User: My target is a PCP reductase family protein from an Omnitrophica bacterium, possibly a single domain of it.

Target: MTDSPKVNADFPWDSDAAAKFQEMLRRMPVFARPMAERPVARKAEQLAVAGGQSAVSVRYLIDAFFEVTPFGFHGPMMTDMEAVGLDYRSFGHPRDYTRG

Starting antibody Fv: VH: QVQLVQSGAEVKKPGSSVKVSCKASGGTFSNLIFSWVRQAPGQGLEWMGGIIPILDIANYAQKFQGRVTITADESTSTAYMELSSLRSEDTAVYYCARFAFDEGFSLYFDVWGQGTMVTVSS VL: QSVLTQPPSVSGAPGQRVTISCTGGNSNTGFDDRVHWYQQLPGAAPKLLIYGNNNRPSGVPDRFSGSQSGTSASLAITGLQADDEADYYCQSNGSSPDGDFFGGGTQLTVL

Computed backbone of the complex, before any changes:
Amino acid sequence: MTDSPKVNADFPWDSDAAAKFQEMLRRMPVFARPMAERPVARKAEQLAVAGGQSAVSVRYLIDAFFEVTPFGFHGPMMTDMEAVGLDYRSFGHPRDYTRG
Amino acid sequence: QVQLVQSGAEVKKPGSSVKVSCKASGGTFSNLIFSWVRQAPGQGLEWMGGIIPILDIANYAQKFQGRVTITADESTSTAYMELSSLRSEDTAVYYCARFAFDEGFSLYFDVWGQGTMVTVSS
Amino acid sequence: QSVLTQPPSVSGAPGQRVTISCTGGNSNTGFDDRVHWYQQLPGAAPKLLIYGNNNRPSGVPDRFSGSQSGTSASLAITGLQADDEADYYCQSNGSSPDGDFFGGGTQLTVL
Repeated sequence: MTDSPKVNADFPWDSDAAAKFQEMLRRMPVFARPMAERPVARKAEQLAVAGGQSAVSVRYLIDAFFEVTPFGFHGPMMTDMEAVGLDYRSFGHPRDYTRG
Repeated sequence: QVQLVQSGAEVKKPGSSVKVSCKASGGTFSNLIFSWVRQAPGQGLEWMGGIIPILDIANYAQKFQGRVTITADESTSTAYMELSSLRSEDTAVYYCARFAFDEGFSLYFDVWGQGTMVTVSS
Repeated sequence: QSVLTQPPSVSGAPGQRVTISCTGGNSNTGFDDRVHWYQQLPGAAPKLLIYGNNNRPSGVPDRFSGSQSGTSASLAITGLQADDEADYYCQSNGSSPDGDFFGGGTQLTVL
């Protein structure tokens, strides 16, 4: 029986995905970060599990952002993704959804 | 083209509450992000909190947590800030302001209301 | 416990150039690379002067300019005029969980 506090870690994240998530959060205003931090992380973990994965990769982080973020804020979101090197286009998210 | 018009000056007693309104015109209200900023006499600007009406999410500066409530009413295009348990130190001009997006989610205050003087006297 | 530091006052003569600094400091976390500036004339609400380090909104003369390098940003005013006498505030995003968006302000006096 061990009392180690490290046994209770959250669902694992690829180091690149975790770093990119923190870069995205730093670019957000303080009052909006709670909207993104927990809901995006939870969604990314849910998507990774549904995809049979044992960790959150960049793909699932990107998909989670698109799913959680209101449509009217997708433009600013995609601009920040480009700035931090999240290649959302390679994962099926075109910048202009209206072009059909 | 967005204009923000605030309610008039108020004189309040310590321990009471004040609710300041900020009516927006010239834009789509639900796409706006509002903030409240106050300025005590001779002092600098102090951010109090903000609201994203489309999400119905408000957040507050830690200093005001528990005393301030920020709300929005889409039907009247009006944001509100209510400050409770007033003290003399709350005497200030209270501004509403709109955030605009710079690059990505970086925000700046591009439109300001005219300000509402709130005086808390003993 | 201001996250952004500005000098309390600066002065200049008409026609001269002045600069106002805005520094995030080494110990500050969350310093935003994007700095915005506001002018507050006596008795008035603040007004946007510069956004995104160096962008001027419509109606702001080109003698106002901004720059940013590392942890420091600067507002420059050339061709100083009496009407420039005001308080100037810098602002960044997400610089503190306490919501300290603004620098302490700089009072510009035109002599």

How does the antibody sit?

Model: Mostly on hydrophobic side chains. HC and LC mark the antibody's heavy and light chains, each numbered sequentially; unprefixed residues are the target's. HC I33, I52, I54 and F101 gather around F73, while HC W47, N59 and F99 meet F31. HC F105 lies against M28, F73, P76 and M77, and HC L107 and LC N93 cover P29. All structures and effects here are a model's predictions, plausible but untested by experiment.

User: What does LC N54T/S95T do? LC N54 has no lasting target contact, and LC S95 grazes V30.

Model: It outperforms the start in silico and becomes the template for further replacements. LC T54 stays clear of the target, while LC T95 brushes V30 and R33. Threonine's extra methyl may suit this edge, but neither replacement can be credited separately.

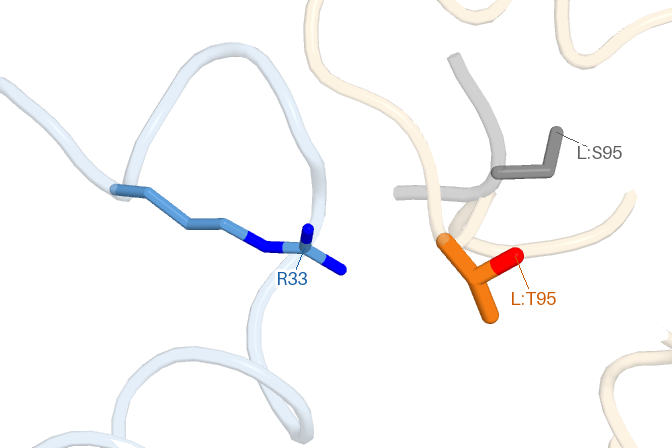
LC S95T near R33, with the old side chain gray, the new one orange and target residues blue. Here and below, any dashes link polar atoms that lie close in one sampled model; the text counts only contacts that most of the models share.

User: And HC S35K/I54R? HC S35 makes no steady contact; HC I54 rests on P70.

Model: This mutant falls far behind the template in the prediction, with no reliable placement on the target. Long, charged side chains probably fit poorly around this hydrophobic site, though either could be responsible.

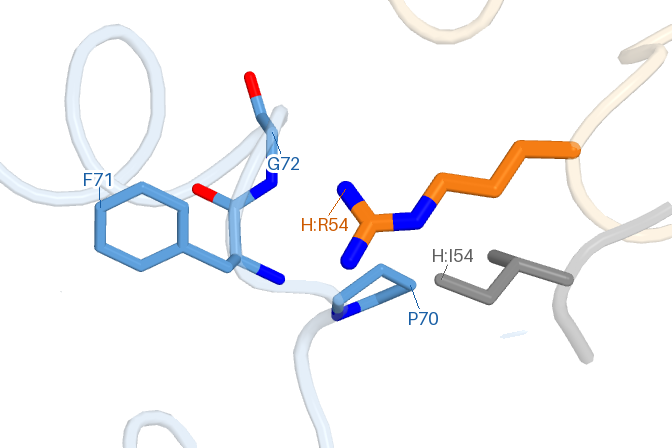
HC I54R with P70, F71 and G72.

User: What about HC F99L/LC G94P? HC F99 leans on F31, and LC G94 skims V30 and R33.

Model: The pair is expected to hurt badly, and the binding position becomes uncertain. Leucine may cover F31 less well than an aromatic ring, but proline's effect is mixed in.

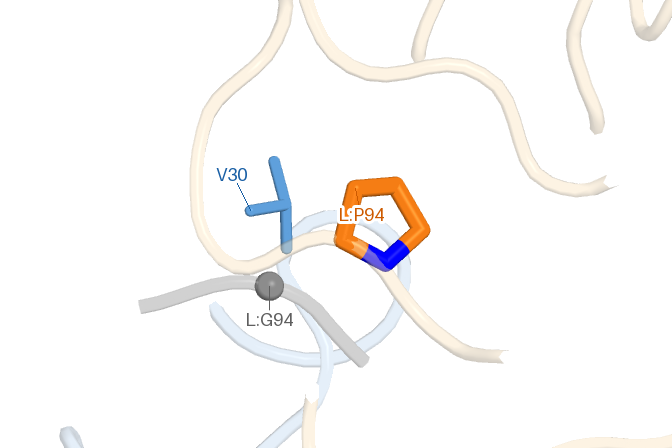
LC G94P beside V30.

User: HC F105 in the template contacts M28, P76 and M77, and its backbone hydrogen-bonds to D80. How does HC F105I fare?

Model: It underperforms severely in silico, with no convincing pose. Since isoleucine is also hydrophobic, the ring's size and flat shape probably matter here.

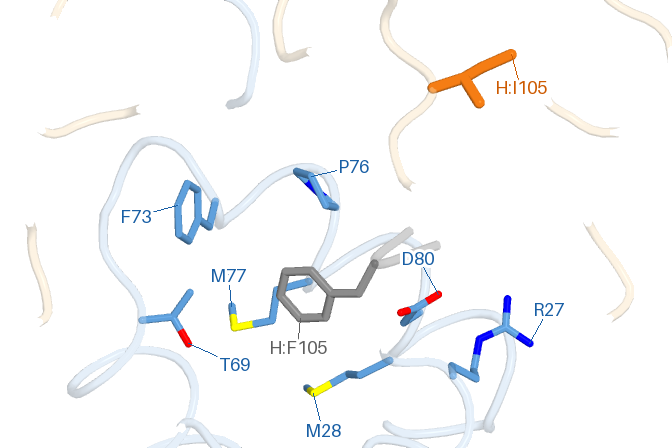
HC F105I overlaid on the template's pose, near M28, P76, M77 and D80.

User: HC S106 only grazes R27. What happens with HC S106R?

Model: It comes out ahead in the prediction and is the new template. HC R106 sits close to R27, where like charges would normally repel, so the contacts don't explain the gain.

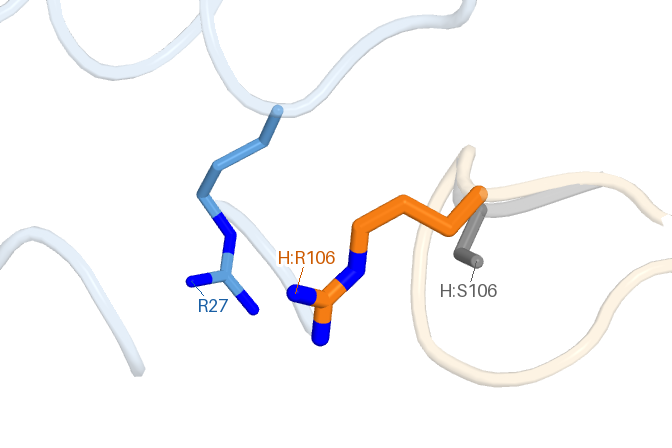
HC S106R next to R27.

User: How about HC F105V/L107I? HC F105 holds the contacts we discussed, and HC L107 touches P29 and F31.

Model: These are expected to hurt greatly, and the model cannot settle on a pose. Valine is smaller still than isoleucine, so losing the ring may be enough, whatever HC L107I adds.

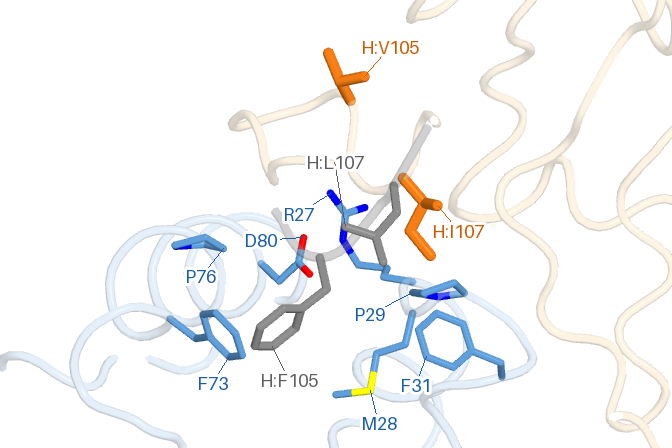
HC F105V/L107I overlaid on the template's pose, near M28, P29, F31 and P76.

User: What of LC T29I/G94P? LC T29 has no stable contact, and LC G94 just reaches V30.

Model: The mutant comes out behind in the prediction. LC I29 remains off the target, and LC P94 lightly touches P29 and V30. Such faint contacts offer no clear cause.

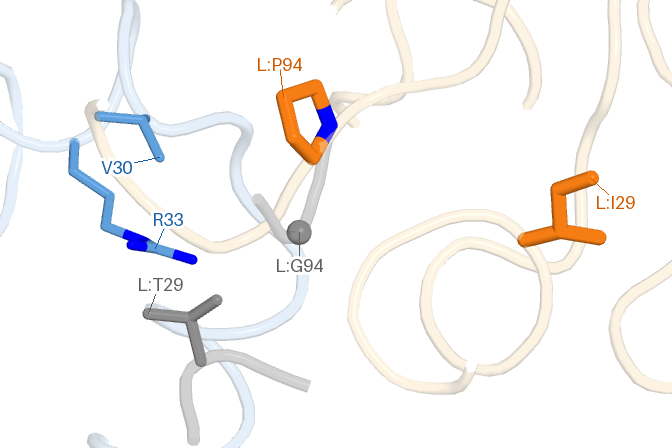
LC T29I/G94P with V30 and R33.

User: And HC A58T/R106S? HC A58 brushes M35, while HC R106 neighbors R27.

Model: It underperforms the template by a wide margin in silico. HC T58 still brushes M35, and HC S106 skims R27 and P29. LC N93 gains backbone hydrogen bonds to R26 and R27 and a contact with M28, but HC L107 loses F31. Giving up the helpful arginine probably contributes.

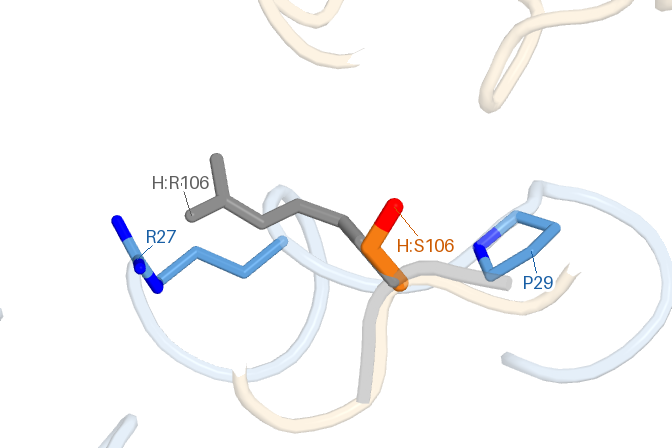
HC R106S with R27 and P29.

User: What would HC L107R/LC P97I do? HC L107 covers P29 and F31; LC P97 grazes V30.

Model: It is expected to hurt a great deal, leaving no dependable pose. A charge against that nonpolar patch could be costly, and removing proline might also loosen the LC loop.

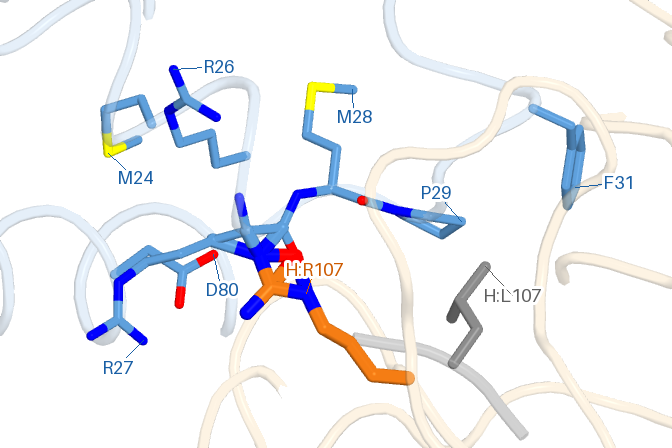
HC L107R near R27, M28, P29 and F31.

User: And HC L107Y/LC S96Y, where the leucine has those same partners and LC S96 skims V30?

Model: The prediction puts it far behind, without a well-defined complex. The bulky rings may crowd the P29 to F31 stretch, though their effects can't be separated.

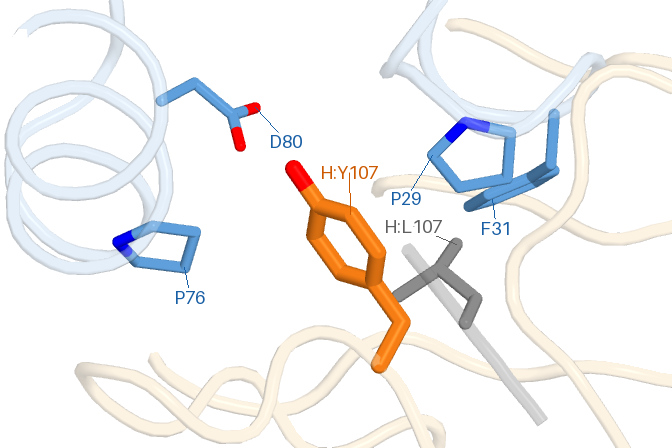
HC L107Y with P29, F31, P76 and D80.

User: HC I52 nestles against M35 and F73, and LC F101 against F31. What about HC I52D/LC F101Y?

Model: This mutant underperforms heavily in silico, and its placement is unresolved. Both replacements bring polar groups to hydrophobic contacts; burying aspartate's charge seems the likelier problem.

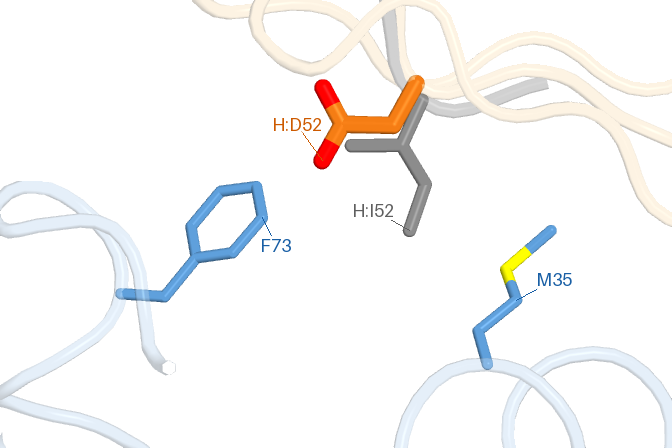
HC I52D overlaid on the template's pose, with M35 and F73.

User: Neither HC T28 nor HC S30 keeps a target contact. Does HC T28S/S30R matter?

Model: It comes out about level in the prediction, so the template stays. Neither new side chain engages the target, which probably explains the indifference.

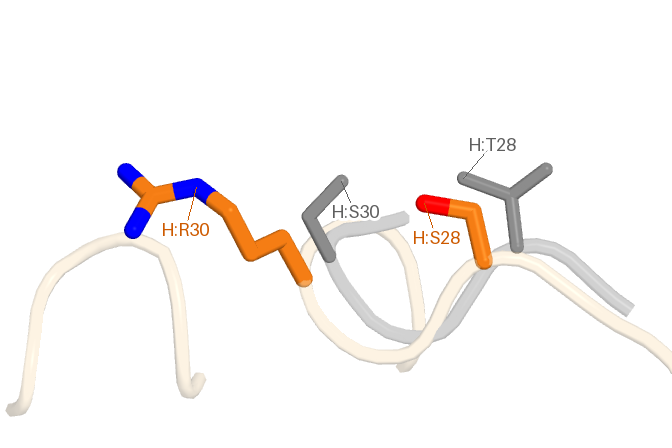
HC T28S/S30R, with no target residue near enough to draw.

User: What about HC R106Q, replacing the arginine beside R27?

Model: It is expected to hurt substantially. HC Q106 finds no steady partner. HC F105 gains F73, but HC I52 loses M35, HC L107 loses F31, and LC R34 approaches the like-charged R27. Arginine apparently supports the wider arrangement in a way neutral glutamine cannot.

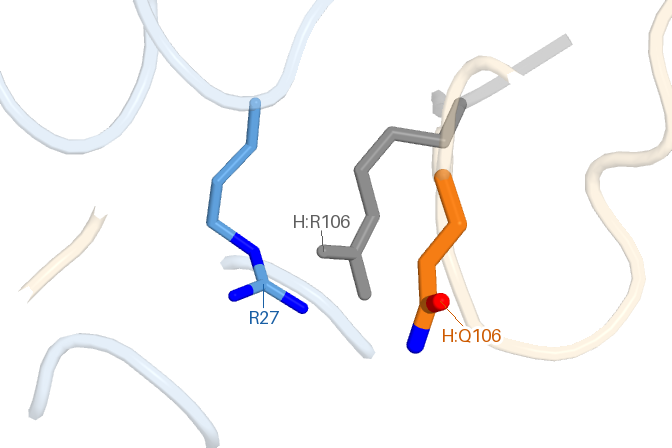
HC R106Q beside R27.

User: How does HC E103N/LC G94P fare? HC E103 lightly touches T79 and D80, and LC G94 grazes V30.

Model: It outperforms the template in silico and takes its place. HC N103 brushes R27, T79 and D80, while LC P94 still grazes V30. HC R106 gains a hydrogen bond to R27's backbone, and LC N93 leaves P29. Removing a negative charge near D80 may help, though neither replacement is isolated. The proline is evidently tolerable in this combination.

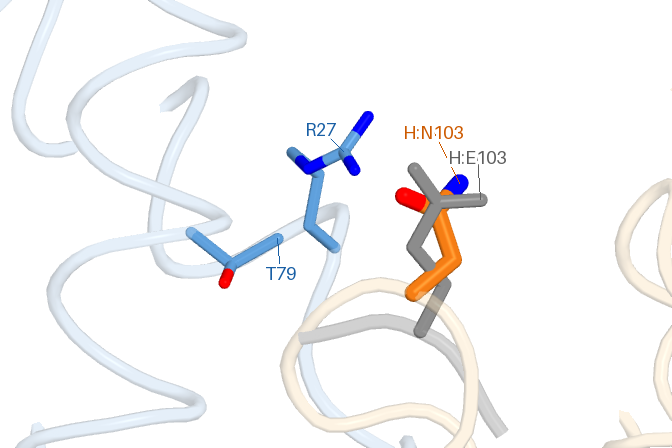
HC E103N with R27 and T79.

User: And HC D102V/LC N55K, where neither original residue has a lasting contact?

Model: It comes out behind in the prediction. The new residues make no steady contact either, so any cause is probably indirect, such as altered loop shape or overall charge.

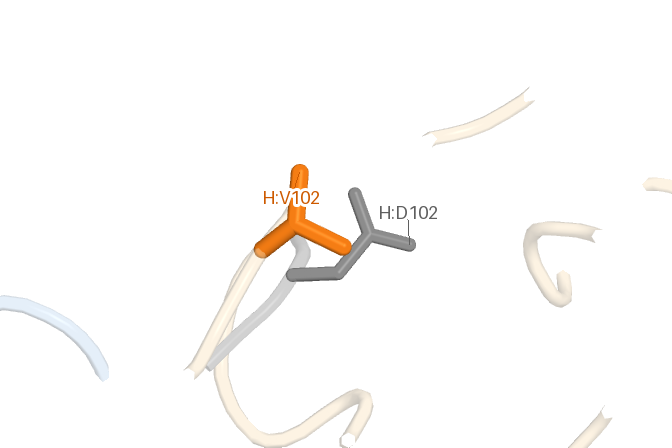
HC D102V, with no target residue within drawing range.

User: What does HC N59H/L107F do? HC N59 rests on F31, and HC L107 on P29.

Model: It underperforms sharply in silico. HC H59 keeps F31, and HC F107 reaches both P29 and F31, but HC R106 loses its packing and backbone hydrogen bond with R27. The added bulk may displace that neighboring arginine.

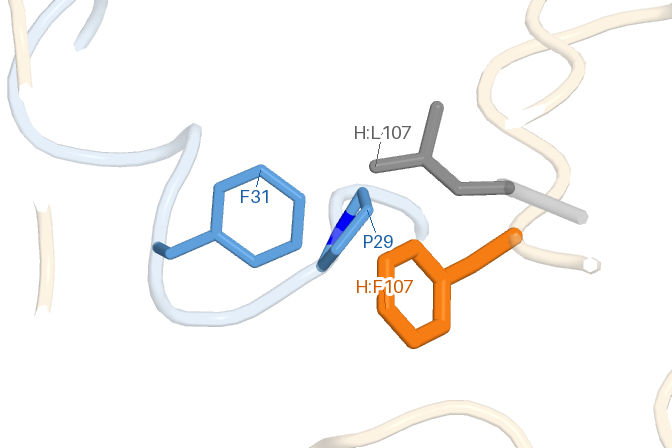
HC L107F with P29 and F31.

User: Which design is best overall?

Model: The template carrying HC E103N/S106R and LC N54T/G94P/S95T. It comes out far ahead of the start in the prediction, with a confidently modelled interface.

Final sequence: VH: QVQLVQSGAEVKKPGSSVKVSCKASGGTFSNLIFSWVRQAPGQGLEWMGGIIPILDIANYAQKFQGRVTITADESTSTAYMELSSLRSEDTAVYYCARFAFDNGFRLYFDVWGQGTMVTVSS VL: QSVLTQPPSVSGAPGQRVTISCTGGNSNTGFDDRVHWYQQLPGAAPKLLIYGNTNRPSGVPDRFSGSQSGTSASLAITGLQADDEADYYCQSNPTSPDGDFFGGGTQLTVL

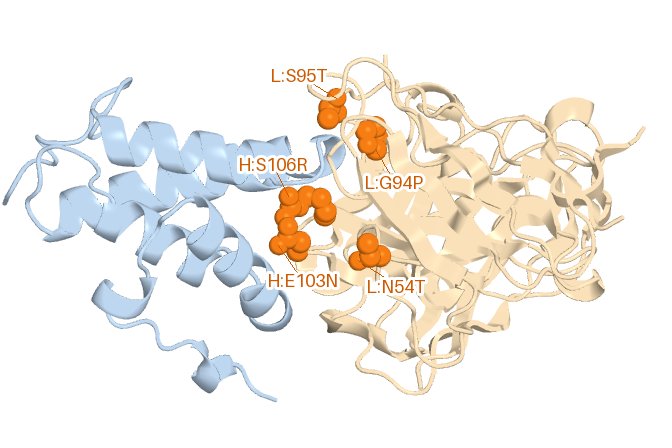
The whole final complex, target pale blue and antibody pale orange, with side chains that differ from the start as orange spheres.

User: So what does this target want from a binder?

Model: The predictions favor hydrophobic coverage of its nonpolar surface. HC I33, I52, I54 and F101 surround F73, HC I54 and L55 meet P70, and HC I57 meets M35. HC W47, HC N59 and LC F101 enclose F31.

The clearest preferences are in the third HC loop. HC 105 favors phenylalanine, lying on M28, P76 and M77 with its backbone bonded to D80. HC 106 favors arginine, which in the final model packs against R27 despite their shared charge, hydrogen-bonds to its backbone and forms a salt bridge with D80. Leucine looks safest at HC 107, over P29, although every alternative comes paired with another replacement. Small neutral residues appear to suit the rim at HC 103 and LC 95.

The predictions argue against smaller aliphatic residues at HC 105 and serine or glutamine at HC 106. Less certainly, they disfavor new charges in the hydrophobic patches and extra bulk around P29 to F31.